The target is a YCII-related domain-containing protein from Trebonia kvetii.

Target sequence: MKYMLIIYGNDELWNSVEPAEQQRLFAAFDEFNKSHYASGELLGAYGMADPAATKLVRLRDGQPAVTDGPYLETKEYLASWYLIDVDSEQRALEIAAALPSAVYQPAEVWPILHEASSETGADMGIA

Starting minibinder sequence: DWEVIVRYFRSIARNGDLRTTERYYKMFINMATSAIEEGEDDADEAAEAIEEIERLMGEYLASQ

Predicted complex (target, then binder):
Amino acid sequence: MKYMLIIYGNDELWNSVEPAEQQRLFAAFDEFNKSHYASGELLGAYGMADPAATKLVRLRDGQPAVTDGPYLETKEYLASWYLIDVDSEQRALEIAAALPSAVYQPAEVWPILHEASSETGADMGIA
Amino acid sequence: DWEVIVRYFRSIARNGDLRTTERYYKMFINMATSAIEEGEDDADEAAEAIEEIERLMGEYLASQ
């Protein structure tokens, strides 16, 4: 089953971490990625741009309207995310606990219930 | 491992907007400068990383 692991950013927390520990974290994530790609469990690892680079798009009076994001205005922001494919929820939780960031703040573990395919023509449900 | 840091900055400078690229530039320069000032075992590698990050940032700014 596939899971999305979300790693949040928090500037106050990150700025409190010593530069040597920040460097260790970058190296630890690199090793984490290599290990879980090698096991076949990691399908993708994505680092996000600064949250100020996000945009909100909606339709207003039949026209696209673009404004600055993010939609949820909290001190936590989407910093990175992982797509994993594992045989159990327990394994997904073990991988999340092994994230180098886990000692600083929690990762979110989202089970992926549906994956649309171009071959099936599966549509996004419109309510 | 300063090769990891340089690799990340190279990817950011290739794909990132100005604000994102400047944020990581400042962060990585601060990390490398701290390693040199504290006399860490990898200070020579940190100095080499600064040179490469500065080169990459210069190329980025010239491309804007």

All structures and binding effects described here are computed predictions, not measurements.

## Step 1: Binder positions 8 and 23

With Tyr8 to Gln and Arg23 to Lys, predicted affinity holds roughly level. Gln8, in the binder's first helix, lies against target Phe26 as tyrosine does. Lys23, in the second helix, keeps arginine's salt bridges to target Asp11 and Asp50 and its hydrogen bond to target Tyr77, suggesting that either positive side chain suits this acidic site. The starting design remains the reference, the best so far and the basis for the next step.

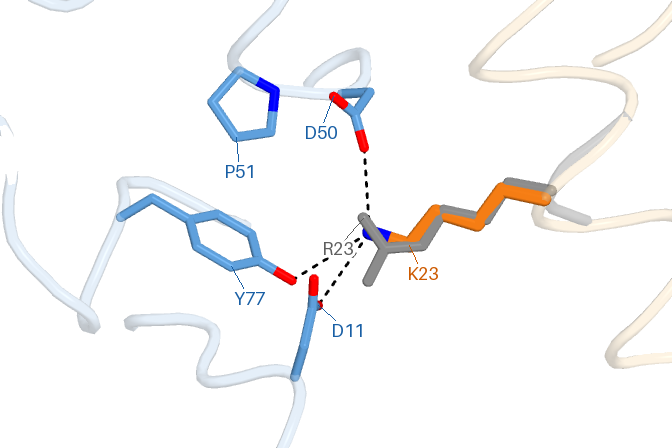
Arg23 to Lys beside target Asp11, Asp50 and Tyr77, with the old side chain gray, the new one orange and target residues blue. Here and below, any dashes link polar atoms that lie close in one sampled model; only those that persist from model to model count as bonds in the text.

## Step 2: Binder position 28

The Phe28 to Val mutant is expected to bind less avidly than the reference. Phenylalanine reaches from the second helix to target Phe26, whereas the shorter valine makes no lasting contact. A new contact between binder Ile5 and target Gln23 apparently cannot make up for the lost aromatic pairing, and Phe28 stays.

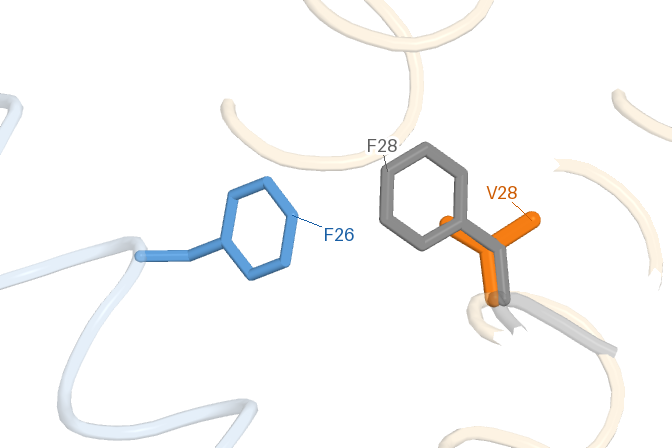
Phe28 to Val beside target Phe26.

## Step 3: Binder positions 1, 19 and 23

Together, Asp1 to Leu, Arg19 to Gly and Arg23 to Glu are predicted to be strongly unfavorable for binding. The mutant has no reliable modelled placement and is discarded. In the reference, Asp1 only grazes target Gln23, but both arginines pair with target Asp50. Glycine removes one positive charge and glutamate reverses the other, a plausible source of repulsion, though no mutation is tested alone.

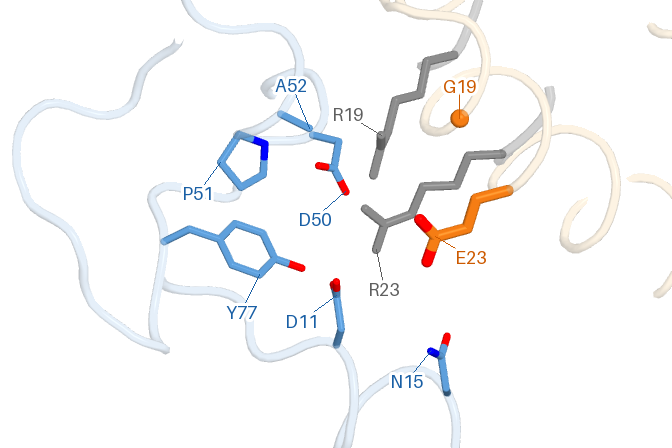
Arg19 to Gly and Arg23 to Glu near target Asp11, Asp50, Ala52 and Tyr77.

## Step 4: Binder positions 8 and 31

Introducing Tyr8 to Leu and Met31 to Gly sharply decreases predicted affinity, leaving the binding geometry uncertain. Both original residues touch target Phe26, and Met31 also covers target Gln22 and Gln23. Glycine offers no side chain to fill that space and may loosen the second helix, but leucine could share the blame. Neither is kept.

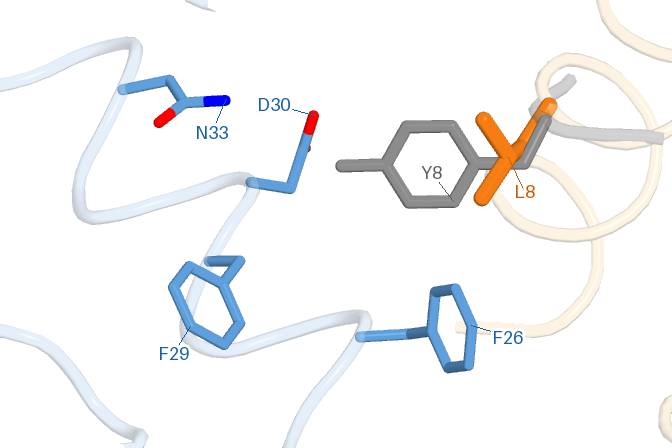
Tyr8 to Leu, overlaid on the reference pose near target Phe26, Phe29 and Asp30.

## Step 5: Binder positions 23 and 28

As a result of Arg23 to Ile and Phe28 to Trp, predicted affinity falls steeply, and no dependable pose emerges. Isoleucine cannot form arginine's bonds to target Asp11, Asp50 and Tyr77, while tryptophan may be too bulky where Phe28 meets target Phe26. Either could account for the loss, and the reference stands.

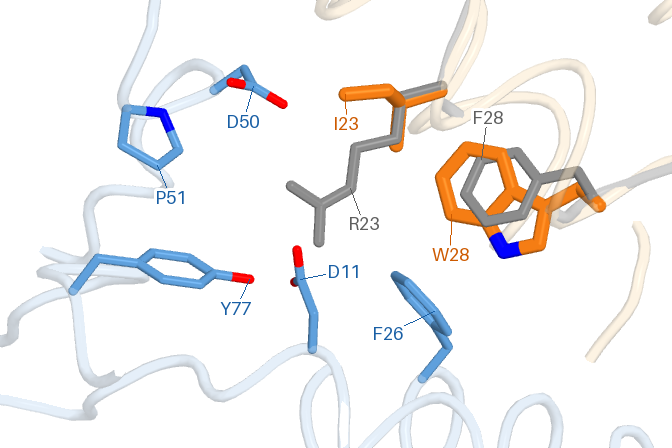
Arg23 to Ile and Phe28 to Trp, overlaid on the reference pose near target Asp11, Phe26, Asp50 and Tyr77.

## Step 6: Binder positions 5 and 27

The mutant carrying Ile5 to Glu and Met27 to Ile should bind less avidly than the reference. Ile5 rests against target Phe26, which glutamate only brushes. Met27 spans target Trp14 and Phe26, but the shorter, branched isoleucine reaches only Trp14. Although binder Val4 gains a contact with Phe26, thinner nonpolar cover of that ring probably explains the decline. Both mutations are dropped.

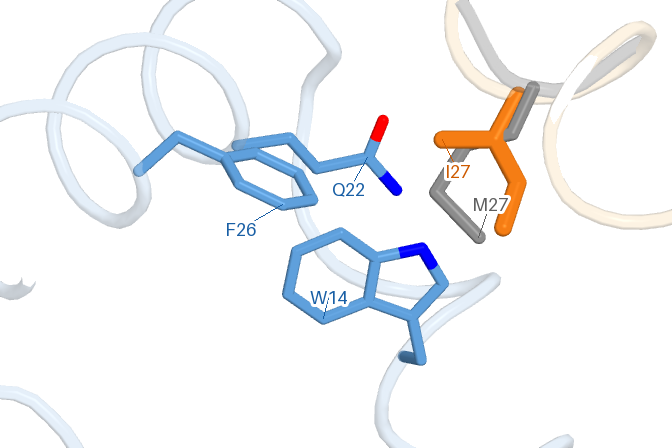
Met27 to Ile beside target Trp14, Gln22 and Phe26.

## Step 7: Binder positions 20, 24 and 40

The combination of Thr20 to Val, Tyr24 to Trp and Glu40 to Ile is computed to be highly unfavorable, with no trustworthy pose, and is set aside. Thr20 sits against target Ala49 and hydrogen-bonds to the backbone of target Asp50. Valine has a similar shape but no hydroxyl, so it may forfeit that bond. Tyr24 only skims target Phe26 and the loop residue Glu40 has no steady partner, yet their replacements could also contribute.

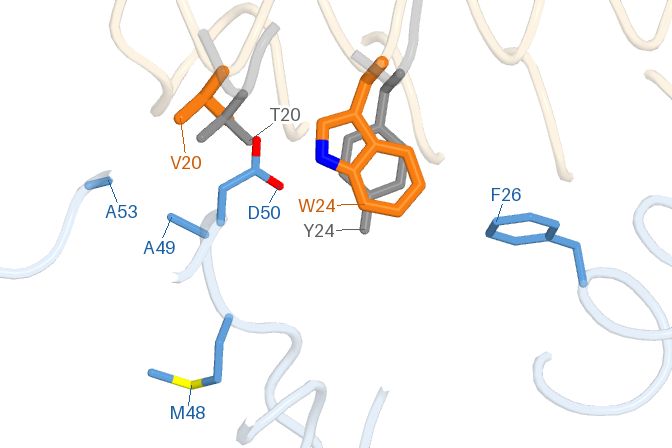
Thr20 to Val and Tyr24 to Trp near target Phe26, Ala49 and Asp50.

## Step 8: Binder positions 2, 8 and 30

Introducing Trp2 to Met, Tyr8 to Gln and Asn30 to Arg lowers predicted affinity. Met2 and Gln8 preserve the contacts with target Gln23 and Phe26, respectively. Where Asn30 hardly reaches target Pro19, arginine lies against it and hydrogen-bonds to target Gln22. Binder Val4 gains target Phe26 and Ala27, while binder Ile5 loses Phe26. These mixed changes do not clearly explain the result, and none of the mutations is retained.

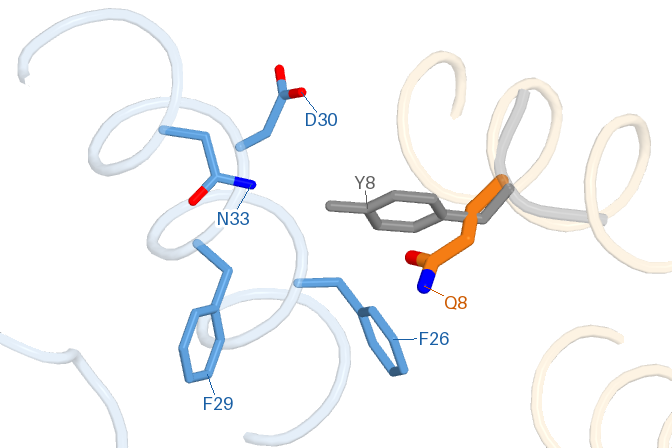
Tyr8 to Gln near target Phe26, Phe29, Asp30 and Asn33.

## Step 9: Binder positions 5 and 7

After Ile5 to Val and Arg7 to Phe, predicted affinity drops greatly, and the binder cannot be placed with confidence. Valine shortens a side chain that touches target Phe26, and phenylalanine cannot replace arginine's salt bridge to target Asp30. Both could weaken the hold of the first helix, and the reference is unchanged.

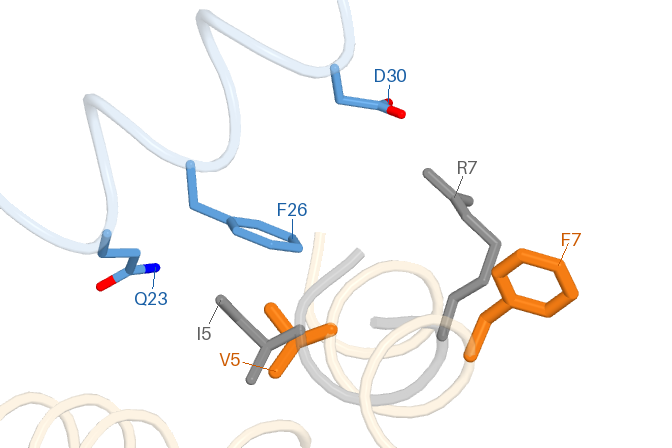
Ile5 to Val and Arg7 to Phe near target Gln23, Phe26 and Asp30.

## Step 10: Binder position 19

The Arg19 to Ile mutant is expected to bind more avidly than the reference. Isoleucine, early in the second helix, keeps the contacts with target Asp50 and Ala52 but gives up the salt bridge to Asp50. A compact nonpolar group may fit here at less cost than a flexible, charged one, especially as binder Arg23 already pairs with that aspartate. This mutant becomes the reference.

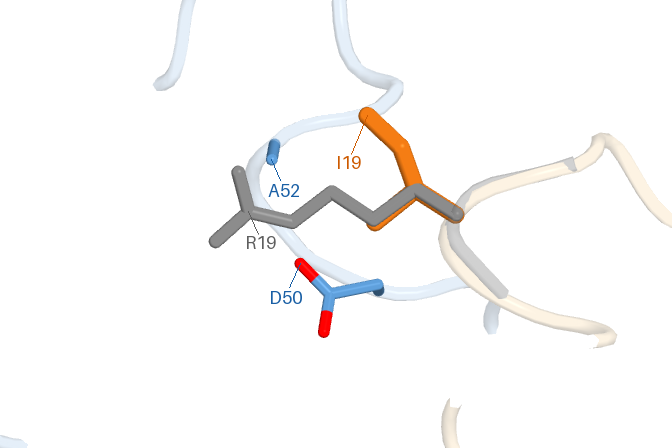
Arg19 to Ile beside target Asp50 and Ala52.

## Step 11: Binder positions 7 and 34

Arg7 to Phe with Ser34 to Asp is predicted to be very unfavorable and is not adopted. Phe7 finds no stable partner, so the salt bridge to target Asp30 disappears, along with a close approach to the like-charged target Lys34. Asp34 touches target Pro19 as serine does, but puts a charge beside its nonpolar ring. The echo of step 9 suggests that Arg7 matters, although neither step isolates it.

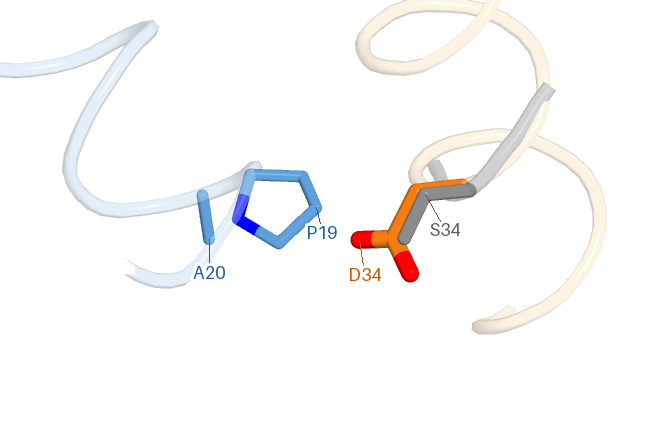
Ser34 to Asp beside target Pro19 and Ala20.

## Step 12: Binder positions 4, 11 and 28

Introducing Val4 to Lys, Ser11 to Arg and Phe28 to Tyr greatly reduces predicted affinity and leaves the pose unresolved. In the reference, Val4 sits against target Asp30, Ser11 has no lasting contact, and Phe28 meets target Phe26. Lysine might be expected to suit the aspartate, but its length, the added arginine or the tyrosine hydroxyl could each disturb the fit. All three are discarded.

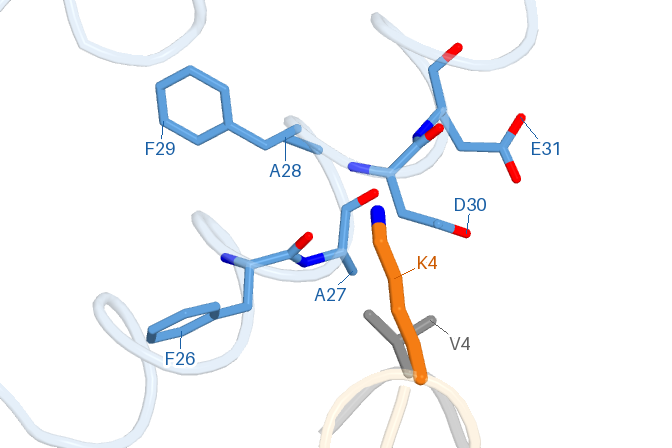
Val4 to Lys, overlaid on the reference pose near target Phe26, Ala27 and Asp30.

## Step 13: Binder positions 19 and 31

As a result of Ile19 to Arg and Met31 to Trp, predicted affinity decreases. Arg19 restores the salt bridge to target Asp50 but undoes the gain of step 10. Trp31 keeps methionine's partners, adding target Pro19 and a hydrogen bond to target Gln22. Meanwhile, binder Val4 and Arg7 both lose target Asp30, perhaps because the large ring shifts the binder. The reversion alone could explain the decline, and the reference stands.

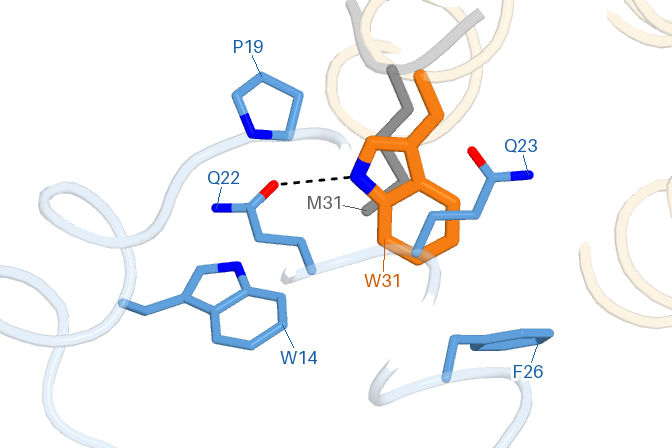
Met31 to Trp among target Pro19, Gln22, Gln23 and Phe26.

## Step 14: Binder positions 4 and 23

The mutant with Val4 to Pro and Arg23 to Lys should bind more avidly than the reference. Proline keeps valine's contact with target Asp30 and may stiffen the first turn of the helix, where proline is often tolerated. Lysine retains both salt bridges, fits more closely against target Asp50 and makes a hydrogen bond to target Tyr77 that arginine lacks in the current reference. Lys23 also appears in the neutral step 1, so credit cannot be assigned to it alone. Both mutations enter the reference.

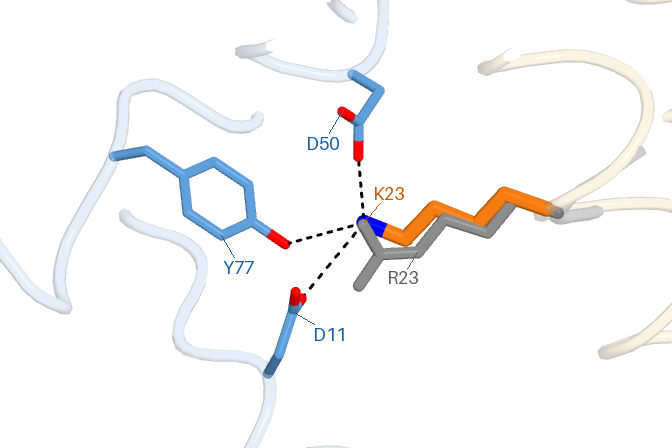
Arg23 to Lys beside target Asp11, Asp50 and Tyr77.

## Step 15: Binder positions 1, 31 and 38

Together, Asp1 to Ser, Met31 to Ile and Glu38 to Asn are predicted to be favorable for binding. Ser1 loses the backbone hydrogen bond that Asp1 now makes to target Gln23. Ile31 keeps target Pro19, Gln22 and Gln23 but no longer reaches target Phe26, and position 38 has no steady contact before or after. The contacts do not explain the gain, though shedding two negative charges may help against an acidic target. All three are carried forward.

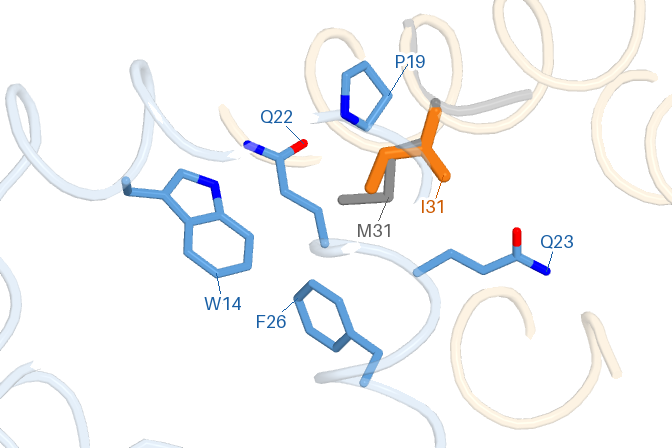
Met31 to Ile near target Pro19, Gln22, Gln23 and Phe26.

## Step 16: Binder positions 27, 40 and 42

Introducing Met27 to Phe, Glu40 to Lys and Asp42 to His severely lowers predicted affinity. Phe27 keeps target Phe26 but trades target Trp14 for Gln22. In the binder's loop, Lys40 loses glutamate's faint contacts with target Ala20 and Gln23, and His42 loses aspartate's hydrogen bond to Gln23. As in step 6, methionine's replacement reaches just one of the two aromatic rings, though the loop changes may matter as much. None is kept.

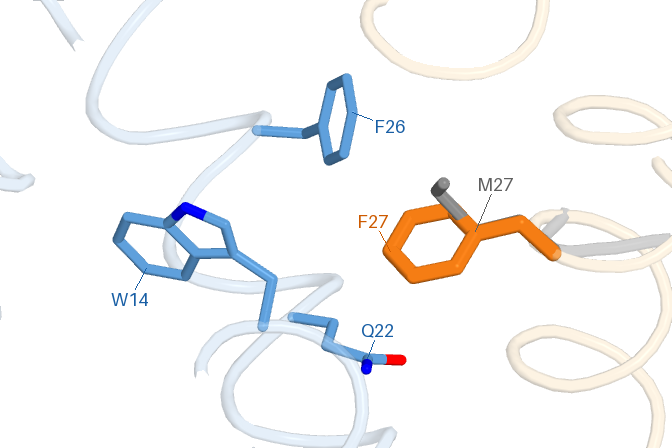
Met27 to Phe beside target Trp14, Gln22 and Phe26.

## Step 17: Binder position 8

As a result of Tyr8 to Phe, predicted affinity decreases. Both rings lie against target Phe26, so the contacts offer no explanation. Since only the hydroxyl is removed, and glutamine is tolerated alongside Lys23 in step 1, this position may prefer a polar tip. Tyr8 stays.

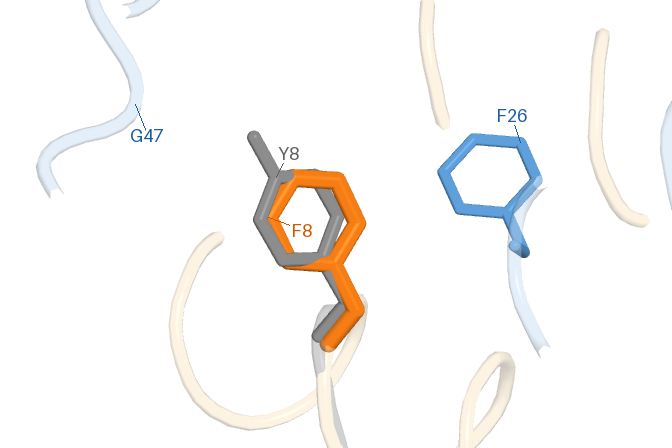
Tyr8 to Phe beside target Phe26 and Gly47.

## The final design and what the target favors

The best design is the reference from step 15, carrying Asp1 to Ser, Val4 to Pro, Arg19 to Ile, Arg23 to Lys, Met31 to Ile and Glu38 to Asn. It is predicted to bind far better than the starting design, with a confidently modelled interface.

Final sequence: SWEPIVRYFRSIARNGDLITTEKYYKMFINIATSAIENGEDDADEAAEAIEEIERLMGEYLASQ

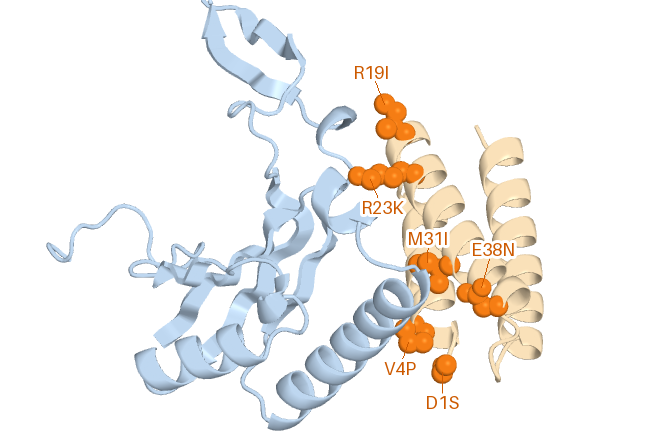
The final complex, with the target pale blue, the binder pale orange and side chains that differ from the start as orange spheres.

The predictions favor surrounding target Phe26 with binder Ile5, Tyr8, Met27 and Phe28, with the flexible methionine also reaching target Trp14. Single mutations support a ring over a small side chain at binder position 28, and tyrosine over phenylalanine at position 8.

At the target's acidic sites, they favor positive side chains: binder Lys23 for Asp11 and Asp50, and binder Arg7 for Asp30. Binder position 19 does better with nonpolar isoleucine than with arginine, while neighboring Thr20 hydrogen-bonds to the target backbone. Around target Pro19, Gln22 and Gln23, the favored design uses medium-sized Ile31, supported by binder Trp2, Ser34 and Asp42. Its compact Pro4 lies against target Ala27 and Asp30.

The predictions argue against thinning the cover on target Phe26 at binder positions 5, 27 and 28, removing the positive charge at 7 or 23, losing the hydroxyl at 8 or 20, and placing glycine at 31. Most of these cautions come from combined mutations and are correspondingly tentative.